Student: A tyrosine sits on a strand at this site, with phenylalanines for company. The target is a bacterial transcriptional regulator, the AbiEi antitoxin of a type IV toxin-antitoxin system.

Target sequence: MKFETLLKKTSQLPCFTTRFLSAGQNLAQVRLQLNRWVKSGKLIRLSKGIYILAEPYRKIKPEAFAIANKLKSPSYVSCQSALSFYGLIPEFVPVVTSVTSGRPESLETPLGRFEYRRISQKFFWGYHKAELSGGQQAFVARPEKALLDLVYLTAGGDKEEFLKELRLQNIEKLDKNVLSQYVEKSKSPKLKRATSNIKKMLNESQSGEL

Starting minibinder: MSYQFRMVKRLFDMLDEIQEIENKEERQKAARELLKALEEFKKELEESDDPEVLLNKETVQMLEYWQEETVEFLN

Folding the sequences together gives this model.
Amino acid sequence: MKFETLLKKTSQLPCFTTRFLSAGQNLAQVRLQLNRWVKSGKLIRLSKGIYILAEPYRKIKPEAFAIANKLKSPSYVSCQSALSFYGLIPEFVPVVTSVTSGRPESLETPLGRFEYRRISQKFFWGYHKAELSGGQQAFVARPEKALLDLVYLTAGGDKEEFLKELRLQNIEKLDKNVLSQYVEKSKSPKLKRATSNIKKMLNESQSGEL
Amino acid sequence: MSYQFRMVKRLFDMLDEIQEIENKEERQKAARELLKALEEFKKELEESDDPEVLLNKETVQMLEYWQEETVEFLN
Repeated sequence: MKFETLLKKTSQLPCFTTRFLSAGQNLAQVRLQLNRWVKSGKLIRLSKGIYILAEPYRKIKPEAFAIANKLKSPSYVSCQSALSFYGLIPEFVPVVTSVTSGRPESLETPLGRFEYRRISQKFFWGYHKAELSGGQQAFVARPEKALLDLVYLTAGGDKEEFLKELRLQNIEKLDKNVLSQYVEKSKSPKLKRATSNIKKMLNESQSGEL
Repeated sequence: MSYQFRMVKRLFDMLDEIQEIENKEERQKAARELLKALEEFKKELEESDDPEVLLNKETVQMLEYWQEETVEFLN
């Protein structure tokens, strides 16, 4: 396959796989060609079998959250990454953190670092398909679940000190009833202990004590 | 619901295992079996009168994404 042929197939995609390109062709030959184009700087490899076009060939900017879903499945973006996405914490979060029911993993890529924290299958819920730029989509924790996932996965995450250190902002976006439903569904004593503190913070914000 | 979580776990385990199959024909056979299982479970969730309808909708969307990923193993 010539590079111009690859461009015709991929120019409207934010990323693509070896399998996408290899339909009706020898997979080993496609891999050799992709390796040559990576070495010559025409392609950027994100992981085994996943590529993006390098500049100046790229037409669609890859969304980090959509890439996170592609690099490891099943997963959804959660924790600080999702909280930052909703404007619930003040920090820019340079690492894209996802949760998975599979093995935990940390991936270094040319687009940045991607982390996958393990949760049990019983806790793998409370996400939705978020719309992103360029027609891209990603599974992202709902605001309440992003906070609960972070608390659950953090040693001492249920303590007032940790919750205060998050410096939660725009917390009126968190629904107390949804939090209670998620905590009950989780059957987690840790999340129950954290919930009174979280609700206290929500009540103080709505009453103007801040 | 214990059954729904066990089924989602089973389907995920099948997807994860396919990634480790080196033989192309075996991998493609496993991918076709997984696609069938994904479609059957998706229909079961869509036809369910379980009061947690929103969670079924979220699960169906993730299963559709797994179907898309599984199709790539057929190439």

How is each mutant judged?

Tutor: Against the parent, the best design so far. All structures and binding effects here come from computation rather than measurement.

Student: What does E72R do to the binder?

Tutor: The calculation strongly disfavors it. Glu72, on helix 3, forms a salt bridge with target Lys70 and a hydrogen bond to target Thr17. Arginine reverses the charge and probably repels the lysine. The mutant cannot be placed reliably.

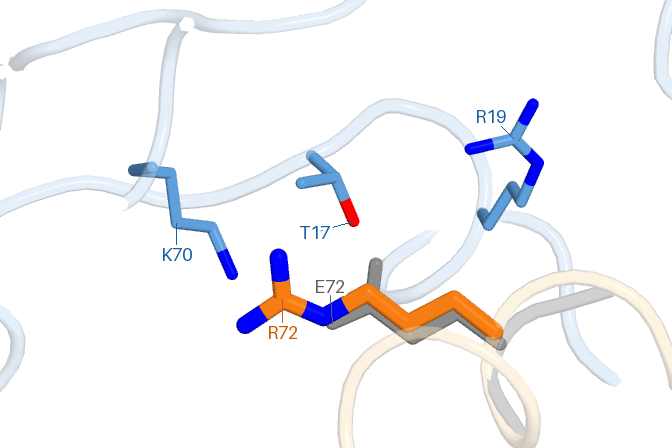
E72R overlaid on the parent's pose, with the old side chain gray, the new one orange, and target Thr17, Arg19 and Lys70 blue. Dashes in these pictures mark polar contacts in a single prediction; only those that persist from model to model count as bonds in the text.

Student: And E52Y, in a binder loop?

Tutor: It is heavily disfavored. Glu52 pairs with target Lys185, and neutral tyrosine cannot supply that salt bridge, which may be why no dependable complex emerges.

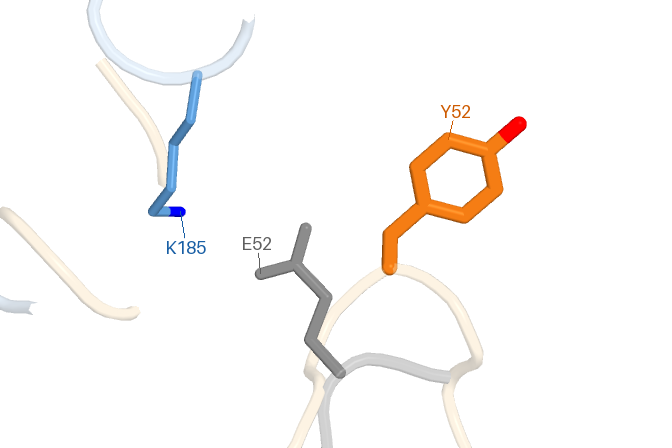
E52Y on the parent's pose, with target Lys185.

Student: What about M62S?

Tutor: Strongly disfavored, with uncertain placement. Met62, on helix 3, rests against target Phe124, Tyr127 and Phe139. Small, polar serine would likely leave this aromatic patch uncovered.

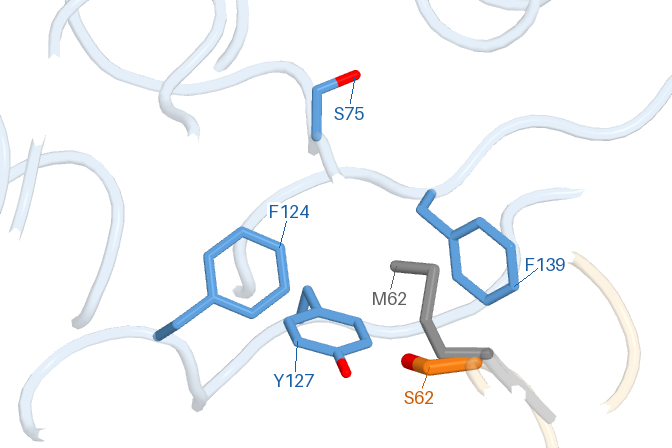
M62S on the parent's pose, with target Phe124, Tyr127 and Phe139.

Student: How does Y65H fare?

Tutor: The calculation disfavors it by a wide margin. Tyr65, on helix 3, lies against target Asn69 and Phe139 and hydrogen-bonds to the target backbone at Asn69 and Lys70. Histidine may be too short to do both, though its position is unresolved.

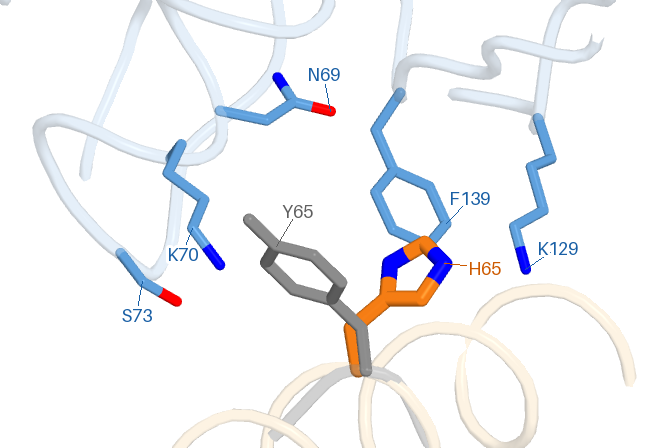
Y65H on the parent's pose, with target Asn69, Lys70 and Phe139.

Student: And K9W, on helix 1?

Tutor: Sharply disfavored, with no trustworthy arrangement. Lys9 leans on target Gln121, and a rigid indole might not fit where a flexible chain does.

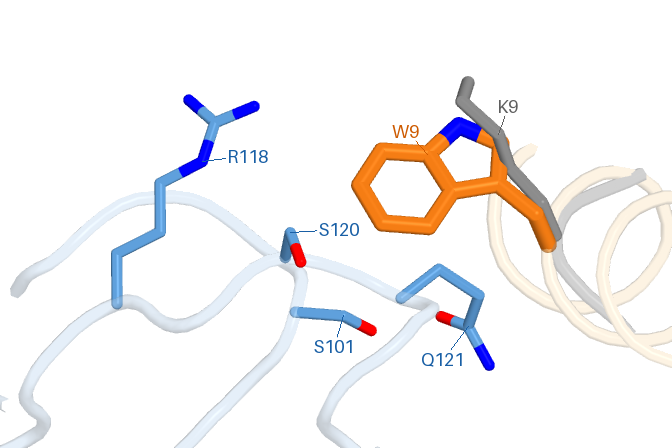
K9W on the parent's pose, with target Ser101, Arg118, Ser120 and Gln121.

Student: What if K9N, Y65R and F73Y come together?

Tutor: That mutant is strongly disfavored, and its placement is unclear. In the parent, Lys9 meets target Gln121, Tyr65 bonds to the target backbone, and Phe73 lies against target Arg19. Trading the tyrosine ring for a positive charge near target Lys70 could hurt, but no substitution can be blamed alone.

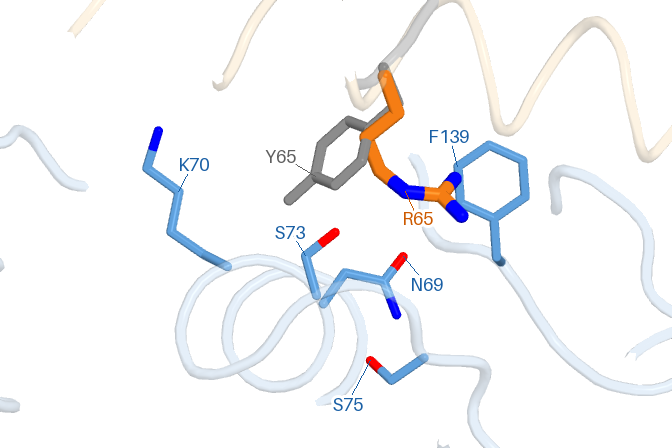
Y65R on the parent's pose, with target Asn69, Lys70 and Phe139.

Student: How about E72K?

Tutor: The calculation heavily disfavors it and finds no convincing fit. Like arginine, lysine puts a positive charge where glutamate complements target Lys70.

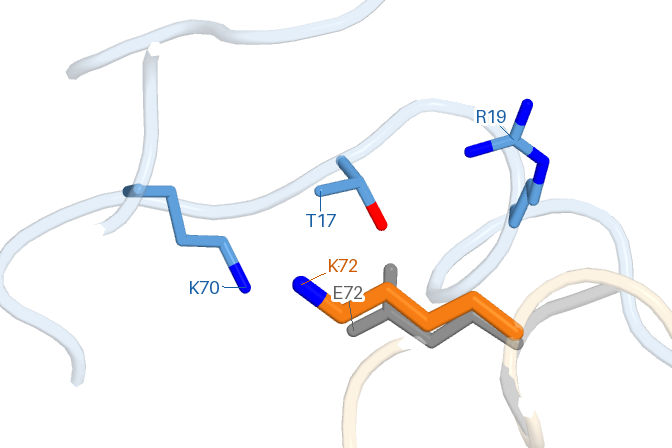
E72K on the parent's pose, with target Thr17, Arg19 and Lys70.

Student: And E52Q?

Tutor: Strongly disfavored, without a settled pose. Glutamine keeps roughly the shape of Glu52 but cannot form its salt bridge to target Lys185, suggesting that the charge matters in this parent.

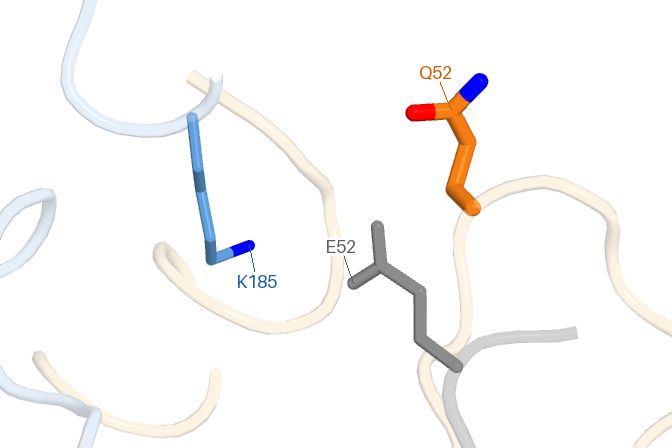
E52Q on the parent's pose, with target Lys185.

Student: What happens with E72D?

Tutor: It too is greatly disfavored, and its geometry is uncertain. Aspartate keeps the charge but is one carbon shorter, so position 72 seems to need reach as well as charge to engage target Thr17 and Lys70.

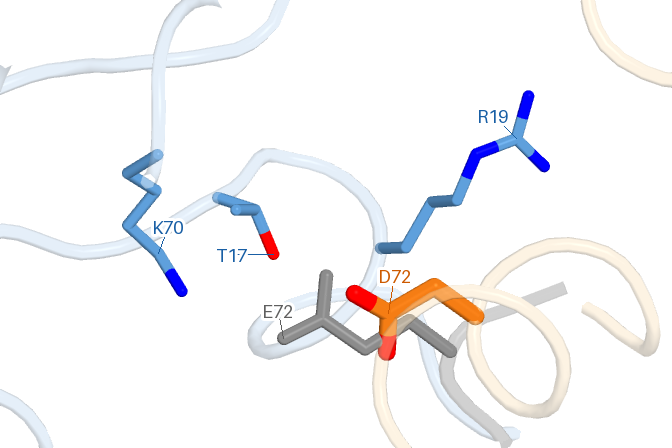
E72D with target Thr17, Arg19 and Lys70.

Student: And M62L?

Tutor: Heavily disfavored, with no reliable placement. Leucine is hydrophobic, so that property alone seems insufficient. Methionine's longer, unbranched chain may mold better to target Phe124, Tyr127 and Phe139.

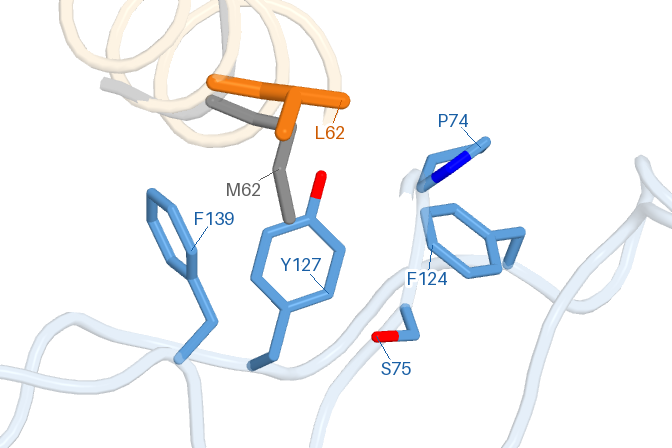
M62L with target Phe124, Tyr127 and Phe139.

Student: What does D16E do?

Tutor: The calculation favors it, and it replaces the starting design as parent. Neither side chain at this helix 1 position touches the target steadily, so direct contacts don't explain the gain. The binder shifts: its Glu22 pairs with target Arg31, its Lys24 meets target Gly24, and its Arg27 bonds to the backbone of target Ser22. Binder Lys9, Phe12 and Leu55 lose contact with target Gln121, Gly102 and Lys185, respectively.

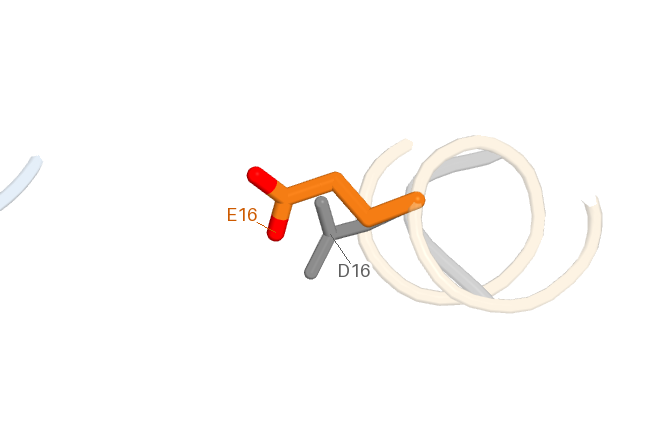
D16E with the old binder overlaid on the new pose and no target residue near enough to draw.

Student: And F12M?

Tutor: It is strongly favored and becomes the parent. Phe12, on helix 1, touches target Ser73, whereas Met12 nestles among target Pro74, Ser101, Gln121 and Phe124. A flexible chain plausibly follows this mixed surface better than a flat ring. The pose shifts again, dropping the contacts just gained. Binder Lys9 and Asp13 now engage target Gln121, and binder Glu16 meets target Pro74.

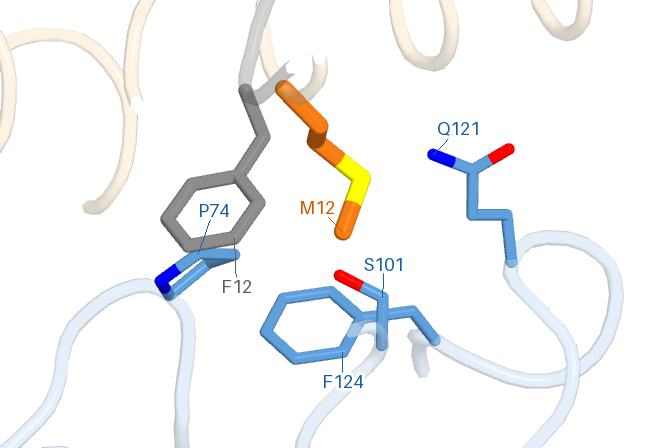
F12M with the old binder on the new pose, beside target Pro74, Ser101, Gln121 and Phe124.

Student: What about M62F, W66Y and F73V together?

Tutor: Sharply disfavored, with no clear complex. On helix 3, Met62 covers the target's aromatic patch, Trp66 meets target Pro74, and Phe73 meets target Arg19. Stiffening the first and shrinking the others may spoil the fit, but their effects cannot be separated.

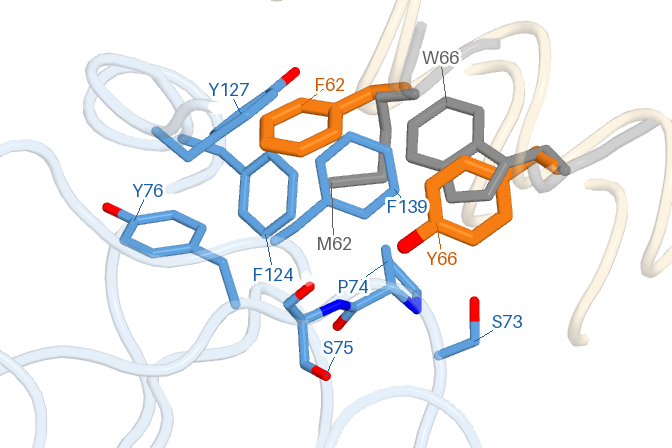
M62F and W66Y on the parent's pose, with target Pro74, Phe124, Tyr127 and Phe139.

Student: And F5D, E16I and L55D?

Tutor: This mutant is favored by the calculation, and all three substitutions carry forward. Phe5, on helix 1, touches target Gln121 and Lys122, while Asp5 has no lasting contact. Ile16 gives up glutamate's hydrogen bond to target Ser101 but stays against target Pro74, whose nonpolar ring may suit it. In the loop, Leu55 rests on target Lys185 in the parent, while Asp55 only grazes target Gly126. Binder Tyr65 also gains packing against target Asn69. Which substitution helps is unknown.

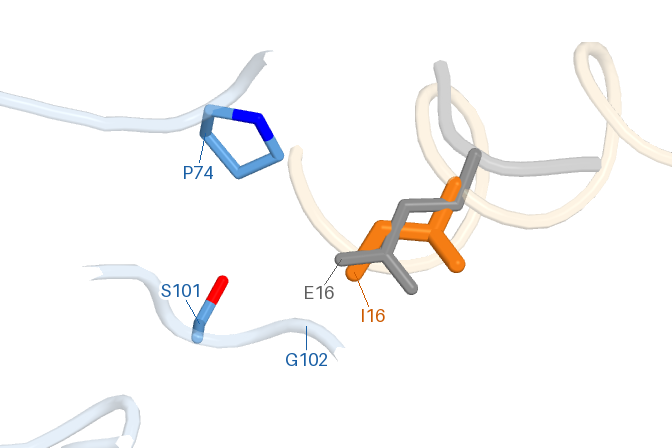
E16I with target Pro74, Ser101 and Gly102.

Student: How do K9Y, E58Y and E69S fare together?

Tutor: They are strongly disfavored, leaving the pose in doubt. Lys9 meets target Gln121. On helix 3, Glu58 lies along target Tyr127 and His128 and pairs with target Arg142, while Glu69 hydrogen-bonds to target Ser73. Losing these acids is a plausible cause, as is the ring at position 9.

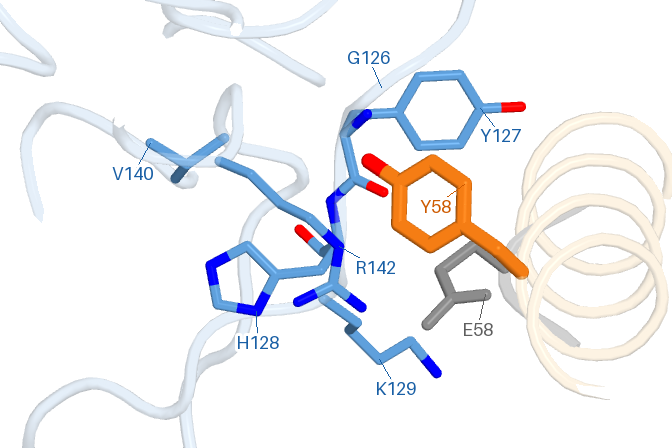
E58Y on the parent's pose, with target Tyr127, His128 and Arg142.

Student: And D13T?

Tutor: The calculation is about indifferent, so the parent stays. On helix 1, threonine keeps aspartate's hydrogen bond to target Gln121, suggesting that charge is dispensable here. Binder Glu72 loses its packing against target Thr17.

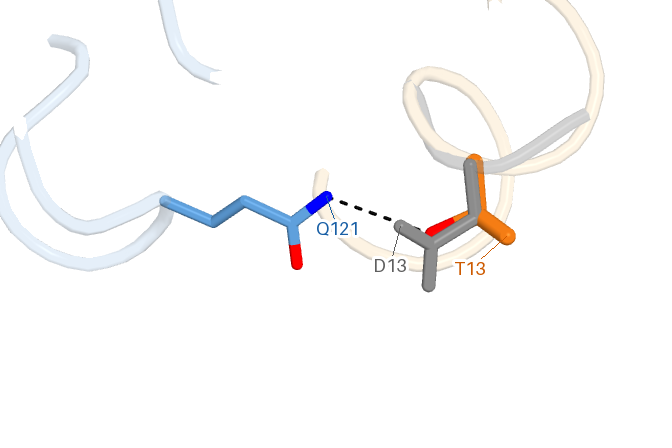
D13T with target Gln121.

Student: What about M12W, L15S and E58W?

Tutor: Heavily disfavored, and the binder sits differently. Trp12 keeps target Pro74 and Phe124 but trades target Ser101 and Gln121 for Ser73, Tyr127 and Phe139. Leu15, on helix 1, touches target Ser73 and Pro74, whereas Ser15 meets target Phe139. Trp58 moves to target Gln121 and Lys122, without the Arg142 salt bridge. The bulky rings may force this rearrangement, though no substitution is isolated.

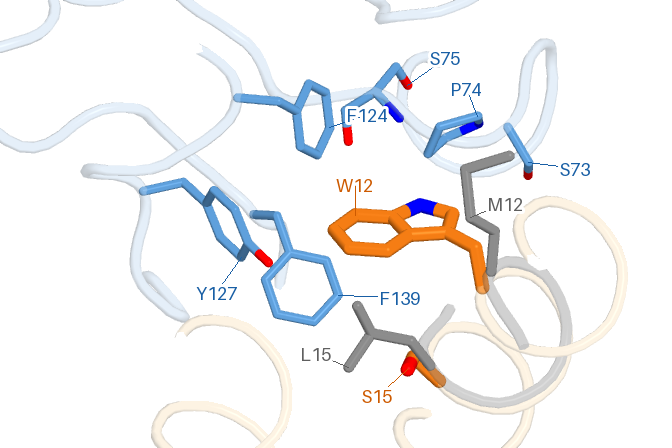
M12W and L15S with the old binder on the new pose, beside target Ser73, Pro74, Phe124, Tyr127 and Phe139.

Student: Where does that leave the design?

Tutor: The best overall carries F5D, F12M, D16I and L55D relative to the start, and the calculation favors it greatly over that design.

Its sequence: MSYQDRMVKRLMDMLIEIQEIENKEERQKAARELLKALEEFKKELEESDDPEVLDNKETVQMLEYWQEETVEFLN

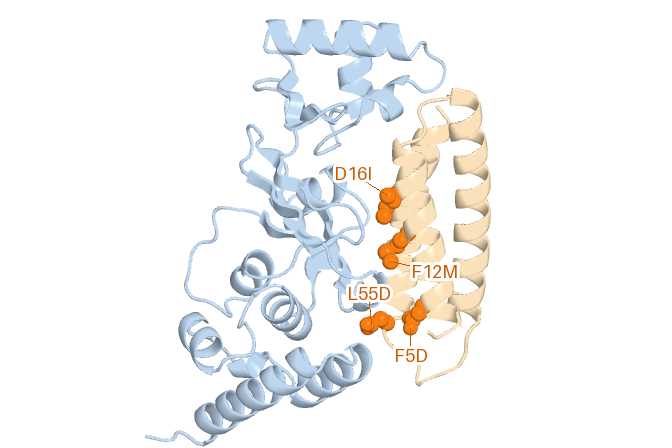
The final complex, with the target pale blue, the binder pale orange, and side chains that differ from the start as orange spheres.

Student: So what does this target want from a binder?

Tutor: The predictions favor flexible nonpolar chains from helices 1 and 3: Met12 between target Pro74 and Phe124, and Met62 on target Phe124, Tyr127 and Phe139. Binder Leu15, Ile16 and Trp66 also cover that proline. They favor Tyr65 reaching the target backbone at Asn69, and a full-length glutamate at 72 for target Thr17 and Lys70. The modelled interface also uses binder Glu58 for target Arg142 and Glu69 for target Ser73, while either aspartate or threonine at 13 serves target Gln121.

They disfavor a positive or shortened side chain at binder position 72, serine or leucine at 62, histidine at 65 and tryptophan at 9. Removing the charge of binder Glu52 is also disfavored in the starting design, although its salt bridge is absent from the final predicted interface.